Editing a nanobody against ribonuclease VapC

A glutamate stands out on a helix of ribonuclease VapC from Gammaproteobacteria, placing a negative charge beside a patch of isoleucine and leucine side chains. This mixed surface is the site for a 122-residue nanobody. All structures and changes in binding described here come from computation, and none from measurement.

Target sequence: MKLFLDACAVIYLIESHQEQGRKTRVLVDDARKANAQLAVSRLSFLECRVLPLKTRNAELLDCYDRFFRLPGLEIVELDTTVIDIATELRANHAGTLRTPDAIQLACALLSGADQFLTGDKKLAAIQEIKVIVV

Starting binder: EVQLVESGGGLVQPGGSLRLSCAASGFTSGIIFMAWYRQAPGKGRELVAGITSRGDIYYADSVKGRFTISRDNAKNTLYLQMNSLRPEDTAVYYCAALRFVRSSGGTLKRYWGQGTLVTVSS

Co-folded model of the target and the binder:
Amino acid sequence: MKLFLDACAVIYLIESHQEQGRKTRVLVDDARKANAQLAVSRLSFLECRVLPLKTRNAELLDCYDRFFRLPGLEIVELDTTVIDIATELRANHAGTLRTPDAIQLACALLSGADQFLTGDKKLAAIQEIKVIVV
Amino acid sequence: EVQLVESGGGLVQPGGSLRLSCAASGFTSGIIFMAWYRQAPGKGRELVAGITSRGDIYYADSVKGRFTISRDNAKNTLYLQMNSLRPEDTAVYYCAALRFVRSSGGTLKRYWGQGTLVTVSS
């Protein structure tokens, strides 16, 4: 079993002390106890680090650096294959799926993920993969 | 009914070669991506190699230079030529496809084969 996290799920996992963060940590902990593979996109490395870089939060940047170097974490790189699949997703969802979300979903599909973890309720309508909203 | 049927797995010695085949049936159009995944015991499925309908090809770093993916559109068959096999290549290999299904609203659907076992052991 493989669980894919989008950028907001990663941010919740690392930074949030509220309910969404607790729910995300429980889901990730349960998946790890069940020996599930975790996957993220390289795009999430960008998205998670924008605000910490703007605020010069070196400690938080180090937390994200450590997360993206976790043994066993799969990071899906943004290559032409990802772009082709993301283009199909955008086209099939005619104006309702924004480009960053299409890239995240394409990475999840390409990785062979079984589930897609997100904080974005609008993605609950996606049928291409099982979406879990936190 | 859409089916993906893998063949060509088996037992080989390190350094040996195998050729996997995946016959796709039950769909005539809409395939946008076909790929080989593998799953070793106790691990998740990992993408080994993939090819899009545009011809863009992906290889995992662990297999680059040793494995070659190809597709015969006339036979609707996906191949994986595996050379210089290593014990760490031991896994169940799965054929997969992403297909656009024109239904109400349109969607991409994932299809999985049942898998073929490759064992690399001296």

Numbering runs sequentially along each chain and follows no antibody scheme. In the starting model, the binder's CDR1 loop sets Ile32 against target Glu88 and Phe33 against target Thr81, Ile85 and Leu110. CDR2 gathers around target Asp84, while CDR3 reaches target Ile85, Leu89, Asn92, Leu109 and Glu128. The binder's framework also takes part, through Tyr37, Arg45, Leu47 and Trp112. Each round edits the best design so far.

Round 1. The Thr107→Ser variant is predicted to bind less tightly than the starting design. In CDR3, the threonine hydrogen-bonds to target Glu128, whereas serine only grazes target Asn92 and Glu128. Serine still has a hydroxyl, so the missing methyl group may matter, either for filling space or for steadying the side chain. Thr107 stays.

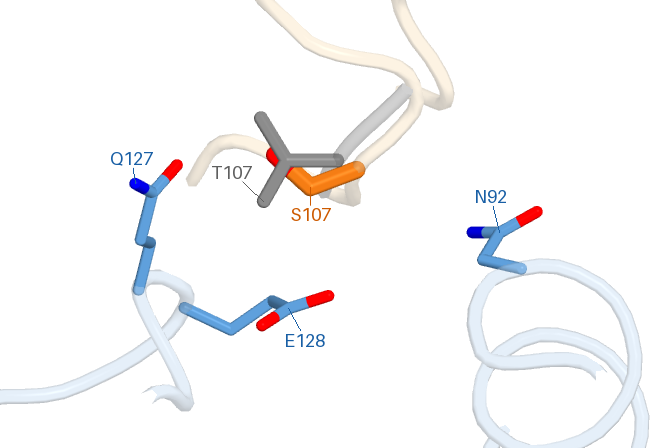
Thr107→Ser near target Asn92, Gln127 and Glu128, with the old side chain in gray, the new one in orange and target residues in blue. Here and below, any dashes link polar atoms that lie close in one sampled model; the discussion ignores those that don't recur across predictions.

Round 2. The binder with Gly105→Gln is a weaker predicted hit than the best design so far. This CDR3 glycine brushes target Asn92, and glutamine makes an equally faint contact with target Gln127. Elsewhere, binder Tyr37 loses its packing against target Leu110, as does binder Thr52 against target Thr81. The added side chain may shift how the whole nanobody sits, and it is not kept.

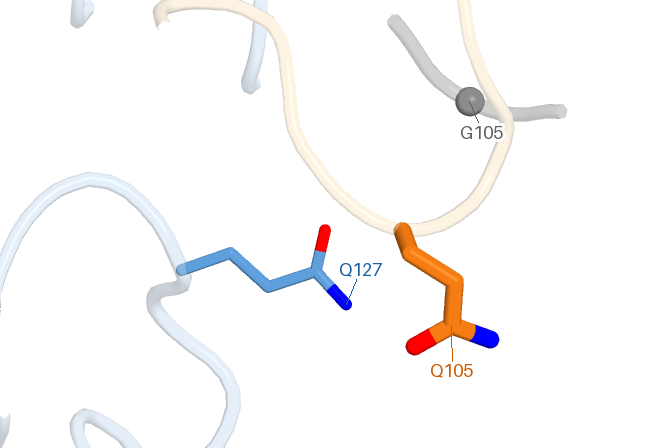
Gly105→Gln beside target Gln127, with the old binder laid onto the new pose.

Round 3. With Gly106→His, computed binding deteriorates sharply. The CDR3 glycine lies in light contact with target Asn92, but the histidine variant cannot be placed reliably on the target, so there are no new contacts to read. The loop may need glycine's small size or its unusual backbone freedom. Gly106 stays.

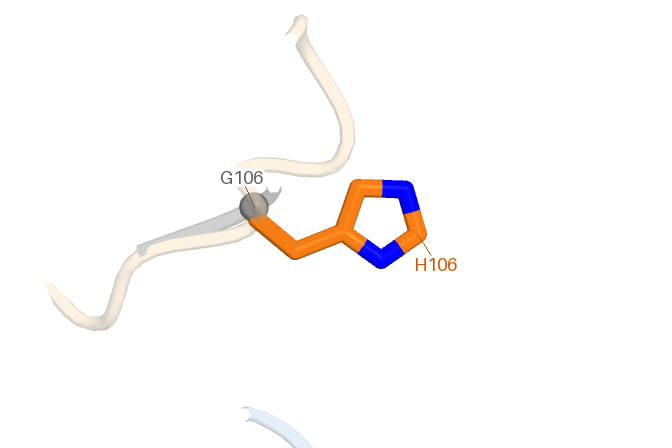
Gly106→His, with no target residue near enough to be drawn.

Round 4. Thr52→Ile/Asp56→Pro against the best design so far: a large predicted advantage to the existing design. In CDR2, Thr52 rests on target Thr81 and hydrogen-bonds to target Asp84, while Asp56 holds a like charge near that same aspartate. The variant yields no trustworthy model of the complex. Isoleucine removes a hydroxyl and proline restricts the backbone; either could be responsible, and both are dropped.

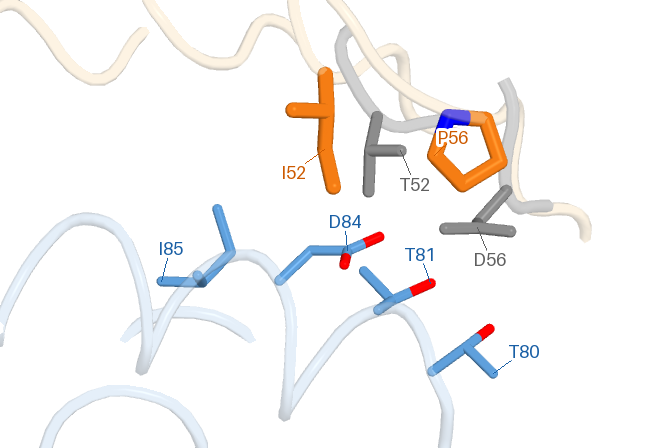
Thr52→Ile/Asp56→Pro with target Thr80, Thr81, Asp84 and Ile85.

Round 5. The edit Ile32→His is unfavorable for modelled binding. Isoleucine in this CDR1 position leans on target Glu88, while histidine lies against target Asp84 and Ile85. Binder Phe33 comes off target Ile85 and binder Thr52 off target Thr81, which suggests that the ring crowds its neighbours. A new hydrogen bond from binder Arg110 to the backbone of target Leu109 apparently does not compensate, and Ile32 stays.

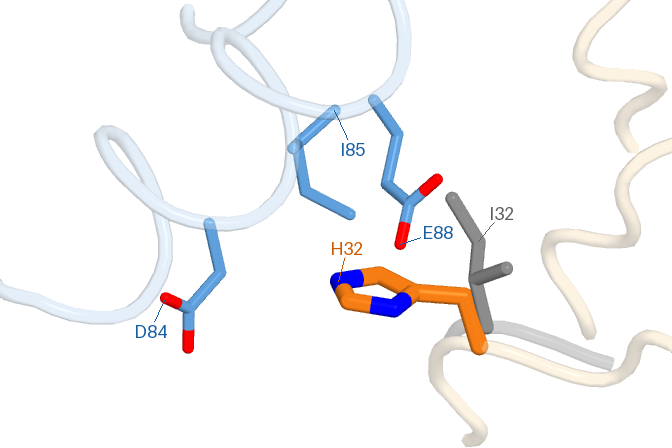
Ile32→His with target Asp84, Ile85 and Glu88.

Round 6. After Ile32→Phe, binding is expected to be reduced. Phenylalanine keeps the contact with target Glu88 and adds target Asp84 and Ile85. However, binder Phe33 and Thr52 lose the same packing as with histidine, and binder Leu108 loses its backbone hydrogen bond to target Glu128. A ring here seems to gain its contacts at the expense of others. The edit is set aside.

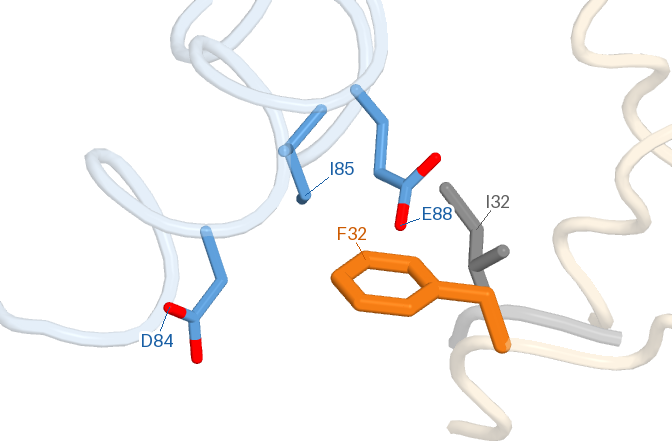
Ile32→Phe with target Asp84, Ile85 and Glu88.

Round 7. The Thr52→Ser/Leu98→Trp variant is predicted to bind far less tightly than the best design so far. Beforehand, binder Thr52 engages target Thr81 and Asp84, and Leu98 in CDR3 sits against target Ile85 and Leu109. Afterwards, no dependable binding arrangement emerges. Tryptophan may be too large for that hydrophobic spot, though its effect cannot be separated from the serine's. Neither is kept.

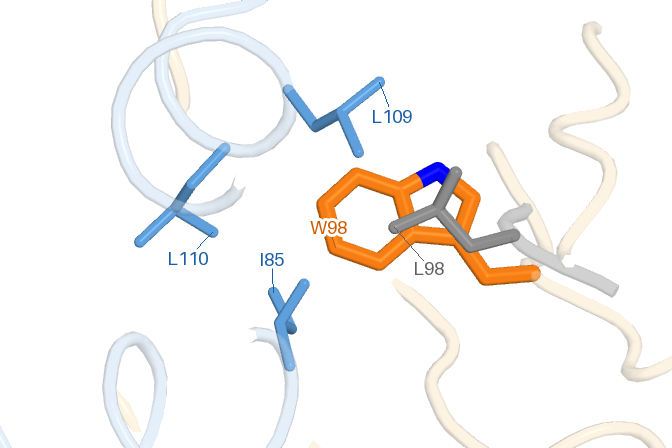
Leu98→Trp with target Ile85, Leu109 and Leu110.

Round 8. The binder with Phe100→Ser is a stronger predicted hit than the best design so far. The CDR3 phenylalanine simply lies against target Asn92, whereas serine forms a hydrogen bond with it. An asparagine amide can both donate and accept hydrogen bonds, so a hydroxyl plausibly suits it better than a nonpolar ring. Ser100 is carried forward.

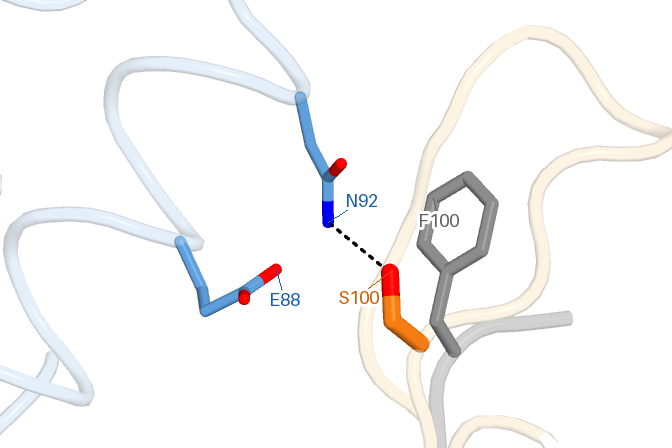
Phe100→Ser with target Glu88 and Asn92.

Round 9. With Ile32→Asn/Phe33→Arg, modelled binding deteriorates greatly. In CDR1, Asn32 scarcely reaches target Glu88, where isoleucine made firm contact. Arg33 forms a salt bridge with that glutamate and still meets target Ile85, but gives up target Leu110. Binder Tyr37 also loses its packing on that leucine, and binder Thr52 lets go of target Thr81 and Asp84. The salt bridge seems a poor exchange for nonpolar packing, although neither edit is tested alone. Both are dropped.

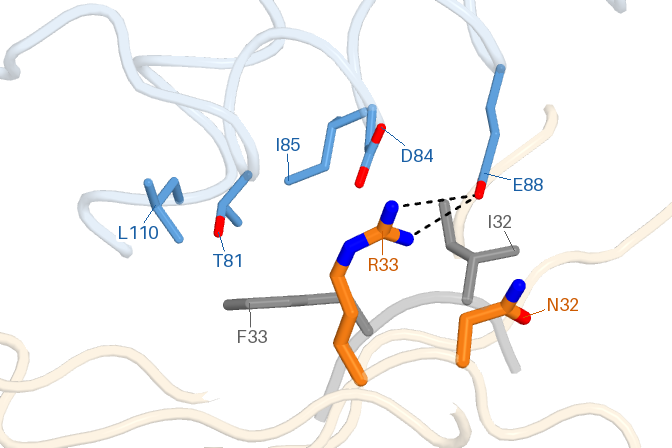
Ile32→Asn/Phe33→Arg with target Thr81, Asp84, Ile85, Glu88 and Leu110.

Round 10. Ser100→Asp against the best design so far: the computed advantage goes to the existing design, by a wide margin. The hydrogen bond to target Asn92 disappears, and the new carboxylate sits near target Glu88. Binder Tyr37 also stops packing against target Leu110. Repulsion between the negative charges is the likely cause, and Ser100 stays.

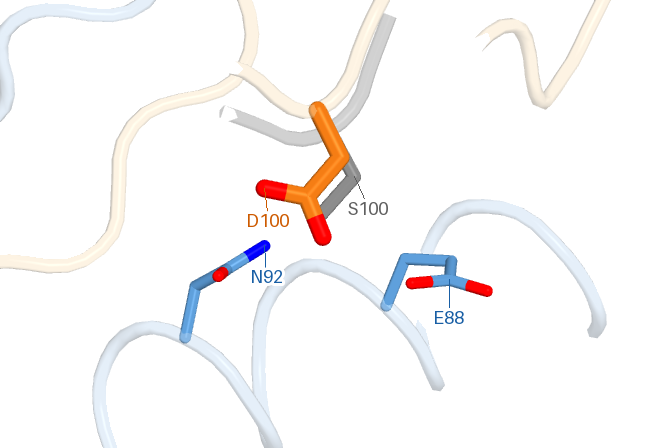
Ser100→Asp with target Glu88 and Asn92.

Round 11. The edit Thr107→Met is neutral for predicted binding. Methionine trades the hydrogen bond to target Glu128 for packing along target Gln127 and Glu128. Together with the serine result, this suggests that either a hydrogen bond or solid packing will serve here, while a glancing contact falls short. Thr107 is retained.

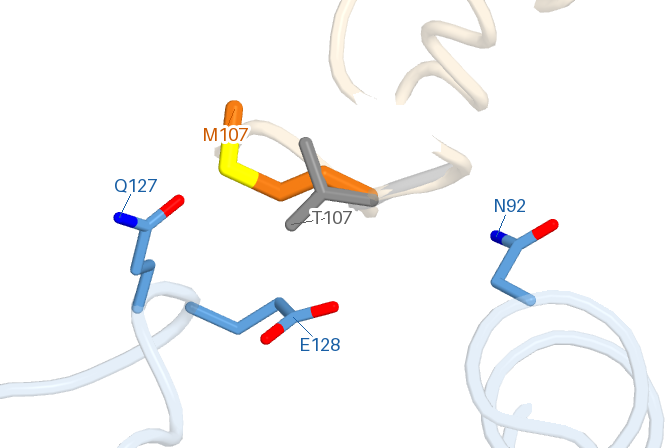
Thr107→Met with target Asn92, Gln127 and Glu128.

Round 12. After Gly30→Ser/Ile32→Val, binding is expected to improve. Position 30 of CDR1 has no lasting contact with the target as either residue, and Val32 rests on target Glu88 just as isoleucine does. The contacts do not explain the gain. Serine might stiffen the loop or valine might fit more neatly, but the credit belongs to the pair, and both are carried forward.

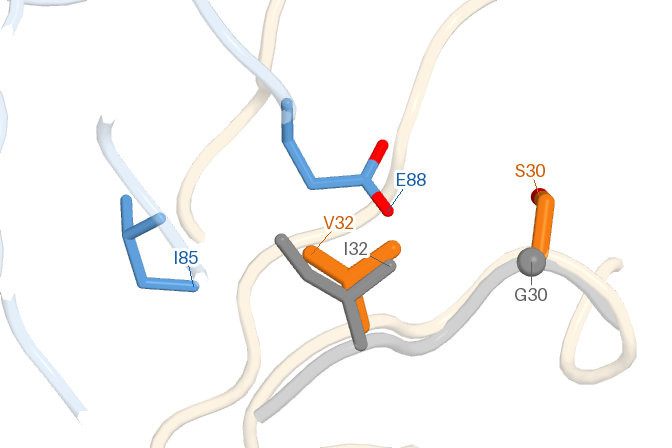
Gly30→Ser/Ile32→Val with target Ile85 and Glu88.

Round 13. The Asp56→Ile variant is predicted to bind about as tightly as the best design so far. The CDR2 aspartate touches target Thr80 and lies near the like charge of target Asp84. Isoleucine removes that charge and lies against target Thr80, Thr81 and Asp84, while binder Leu47 and Tyr58 gain packing. In exchange, binder Arg54 loses its salt bridge to target Asp84, and binder Thr52 and Leu108 lose some packing. Gains and losses appear to cancel, and Asp56 stays.

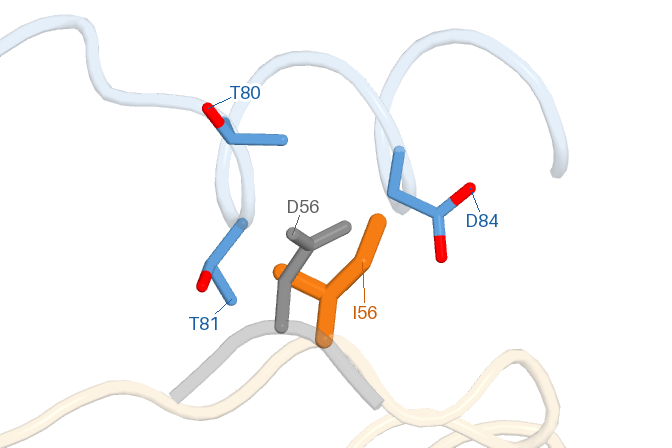
Asp56→Ile with target Thr80, Thr81 and Asp84.

Round 14. The binder with Leu108→Val is a weaker computed hit than the best design so far. This CDR3 leucine spans target Glu88 and Leu89 and makes a backbone hydrogen bond to target Glu128. Valine keeps that bond and the Leu89 contact, but leaves target Glu88 for Asn92 and Glu128. Although binder Leu47 gains contact with target Leu110, the shorter side chain probably fills its own space less well. It is not kept.

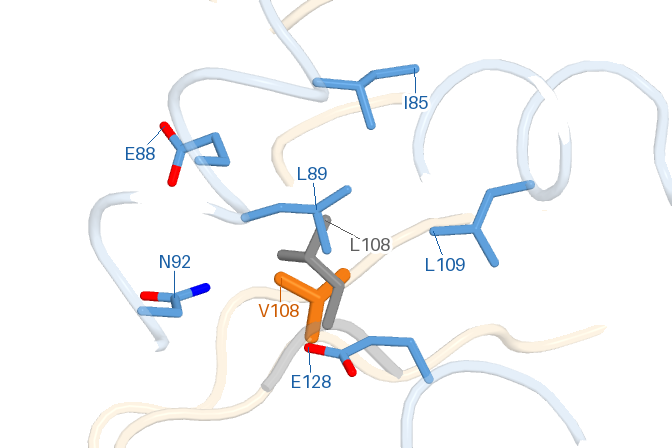
Leu108→Val with target Ile85, Glu88, Leu89, Asn92, Leu109 and Glu128.

Round 15. With Leu108→Ile, predicted binding improves. Isoleucine preserves leucine's packing against target Glu88 and Leu89 and its backbone bond to target Glu128. New hydrogen bonds appear elsewhere, from binder Asp56 to target Thr80 and from binder Ser100 to target Glu88. Isoleucine branches near the backbone like valine but has leucine's volume, a combination that may seat the binder better. Ile108 is carried forward.

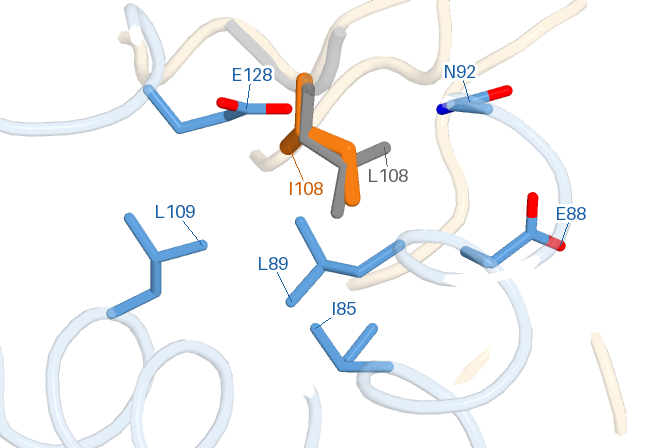
Leu108→Ile with target Ile85, Glu88, Leu89, Asn92, Leu109 and Glu128.

Round 16. Ser100→Arg against the best design so far: a tie in modelled binding. Serine now hydrogen-bonds to target Glu88 and Asn92. Arginine bonds to and lies along the asparagine, but forms no salt bridge with the glutamate. Binder Ile108 gains packing on target Glu128, while binder Asp56 and Thr107 lose hydrogen bonds. The position seems to tolerate a long side chain that can still bond to target Asn92. Ser100 is retained.

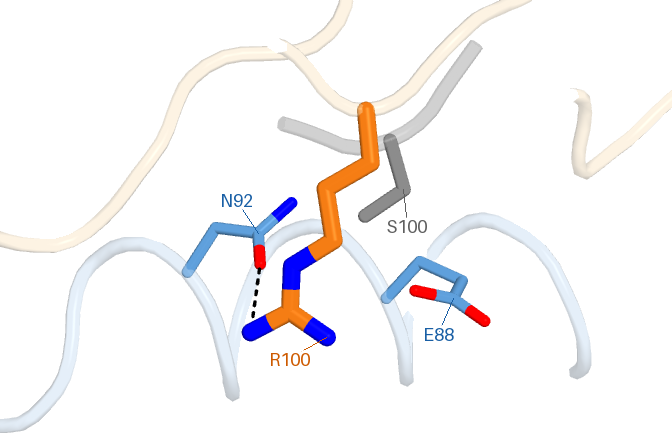
Ser100→Arg with target Glu88 and Asn92.

Round 17. The edit Ile108→Lys is strongly unfavorable for computed binding. Isoleucine's contacts with target Glu88, Leu89 and Glu128 vanish, and lysine finds no stable partner. The interface rearranges: binder Arg45 picks up target Gly112 and Asp114, binder Leu98 moves from target Ile85 to Glu128, and binder Asp56 leaves target Thr80. Despite the nearby glutamates, a charge is probably hard to accommodate against target Leu89. Ile108 stays.

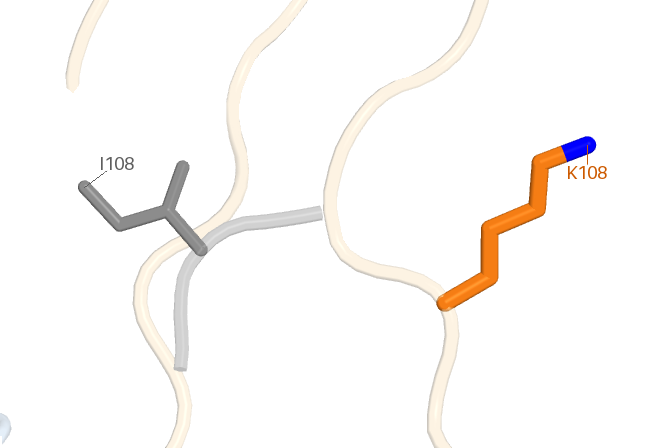
Ile108→Lys, with the old binder laid onto the new pose and no target residue near enough to be drawn.

Round 18. After Leu98→Ile, binding is expected to be greatly reduced. Both CDR3 side chains touch target Ile85. Hydrogen bonds from binder Asp56 to target Thr80 and from binder Thr107 to target Glu128 are lost, while binder Phe33, Ile108 and Arg110 gain contacts. These changes do not account for so large a drop. Branching near the backbone may suit this position poorly, even though the same substitution helps at binder position 108. Leu98 stays.

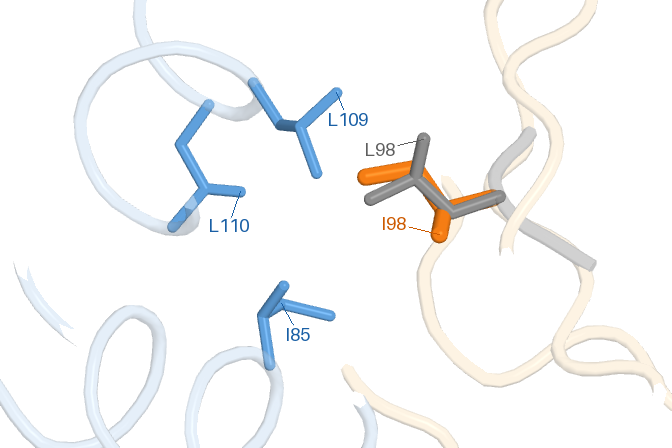
Leu98→Ile with target Ile85, Leu109 and Leu110.

The best design overall is the one from round 15, carrying Gly30→Ser/Ile32→Val/Phe100→Ser/Leu108→Ile. It is predicted to bind far better than the starting design, and its interface is modelled with confidence.

Final sequence: EVQLVESGGGLVQPGGSLRLSCAASGFTSSIVFMAWYRQAPGKGRELVAGITSRGDIYYADSVKGRFTISRDNAKNTLYLQMNSLRPEDTAVYYCAALRSVRSSGGTIKRYWGQGTLVTVSS

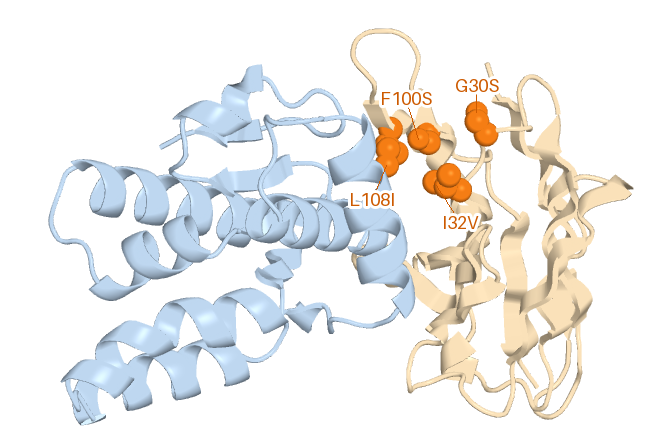
The whole final complex, with the target in pale blue, the binder in pale orange and the side chains that differ from the start as orange spheres.

The predictions favor a binder with a closely fitted nonpolar centre: Phe33 on target Ile85 and Leu110, Leu98 on target Ile85, and Ile108 across target Glu88 and Leu89. Shape matters even between leucine and isoleucine. Binder position 32 does best with a compact aliphatic side chain, with valine favored in the company of Ser30. In the framework, Tyr37 and Trp112 cover target Gly112 and Arg45 bonds to target Lys2, though no edit tests these.

Around that centre, the models favor polar partners. Binder position 100 suits a hydrogen-bond donor for target Asn92, alongside binder Arg102, which pairs with target Glu88. Binder Thr52 and Arg54 hold target Asp84. Binder position 107 accepts threonine or methionine against target Glu128, and position 56 accepts aspartate or isoleucine. The predictions argue against giving the binder a ring at 32, isoleucine at 98, a negative charge at 100, serine at 107, a shorter or charged residue at 108, or bulky replacements for Gly105 and Gly106.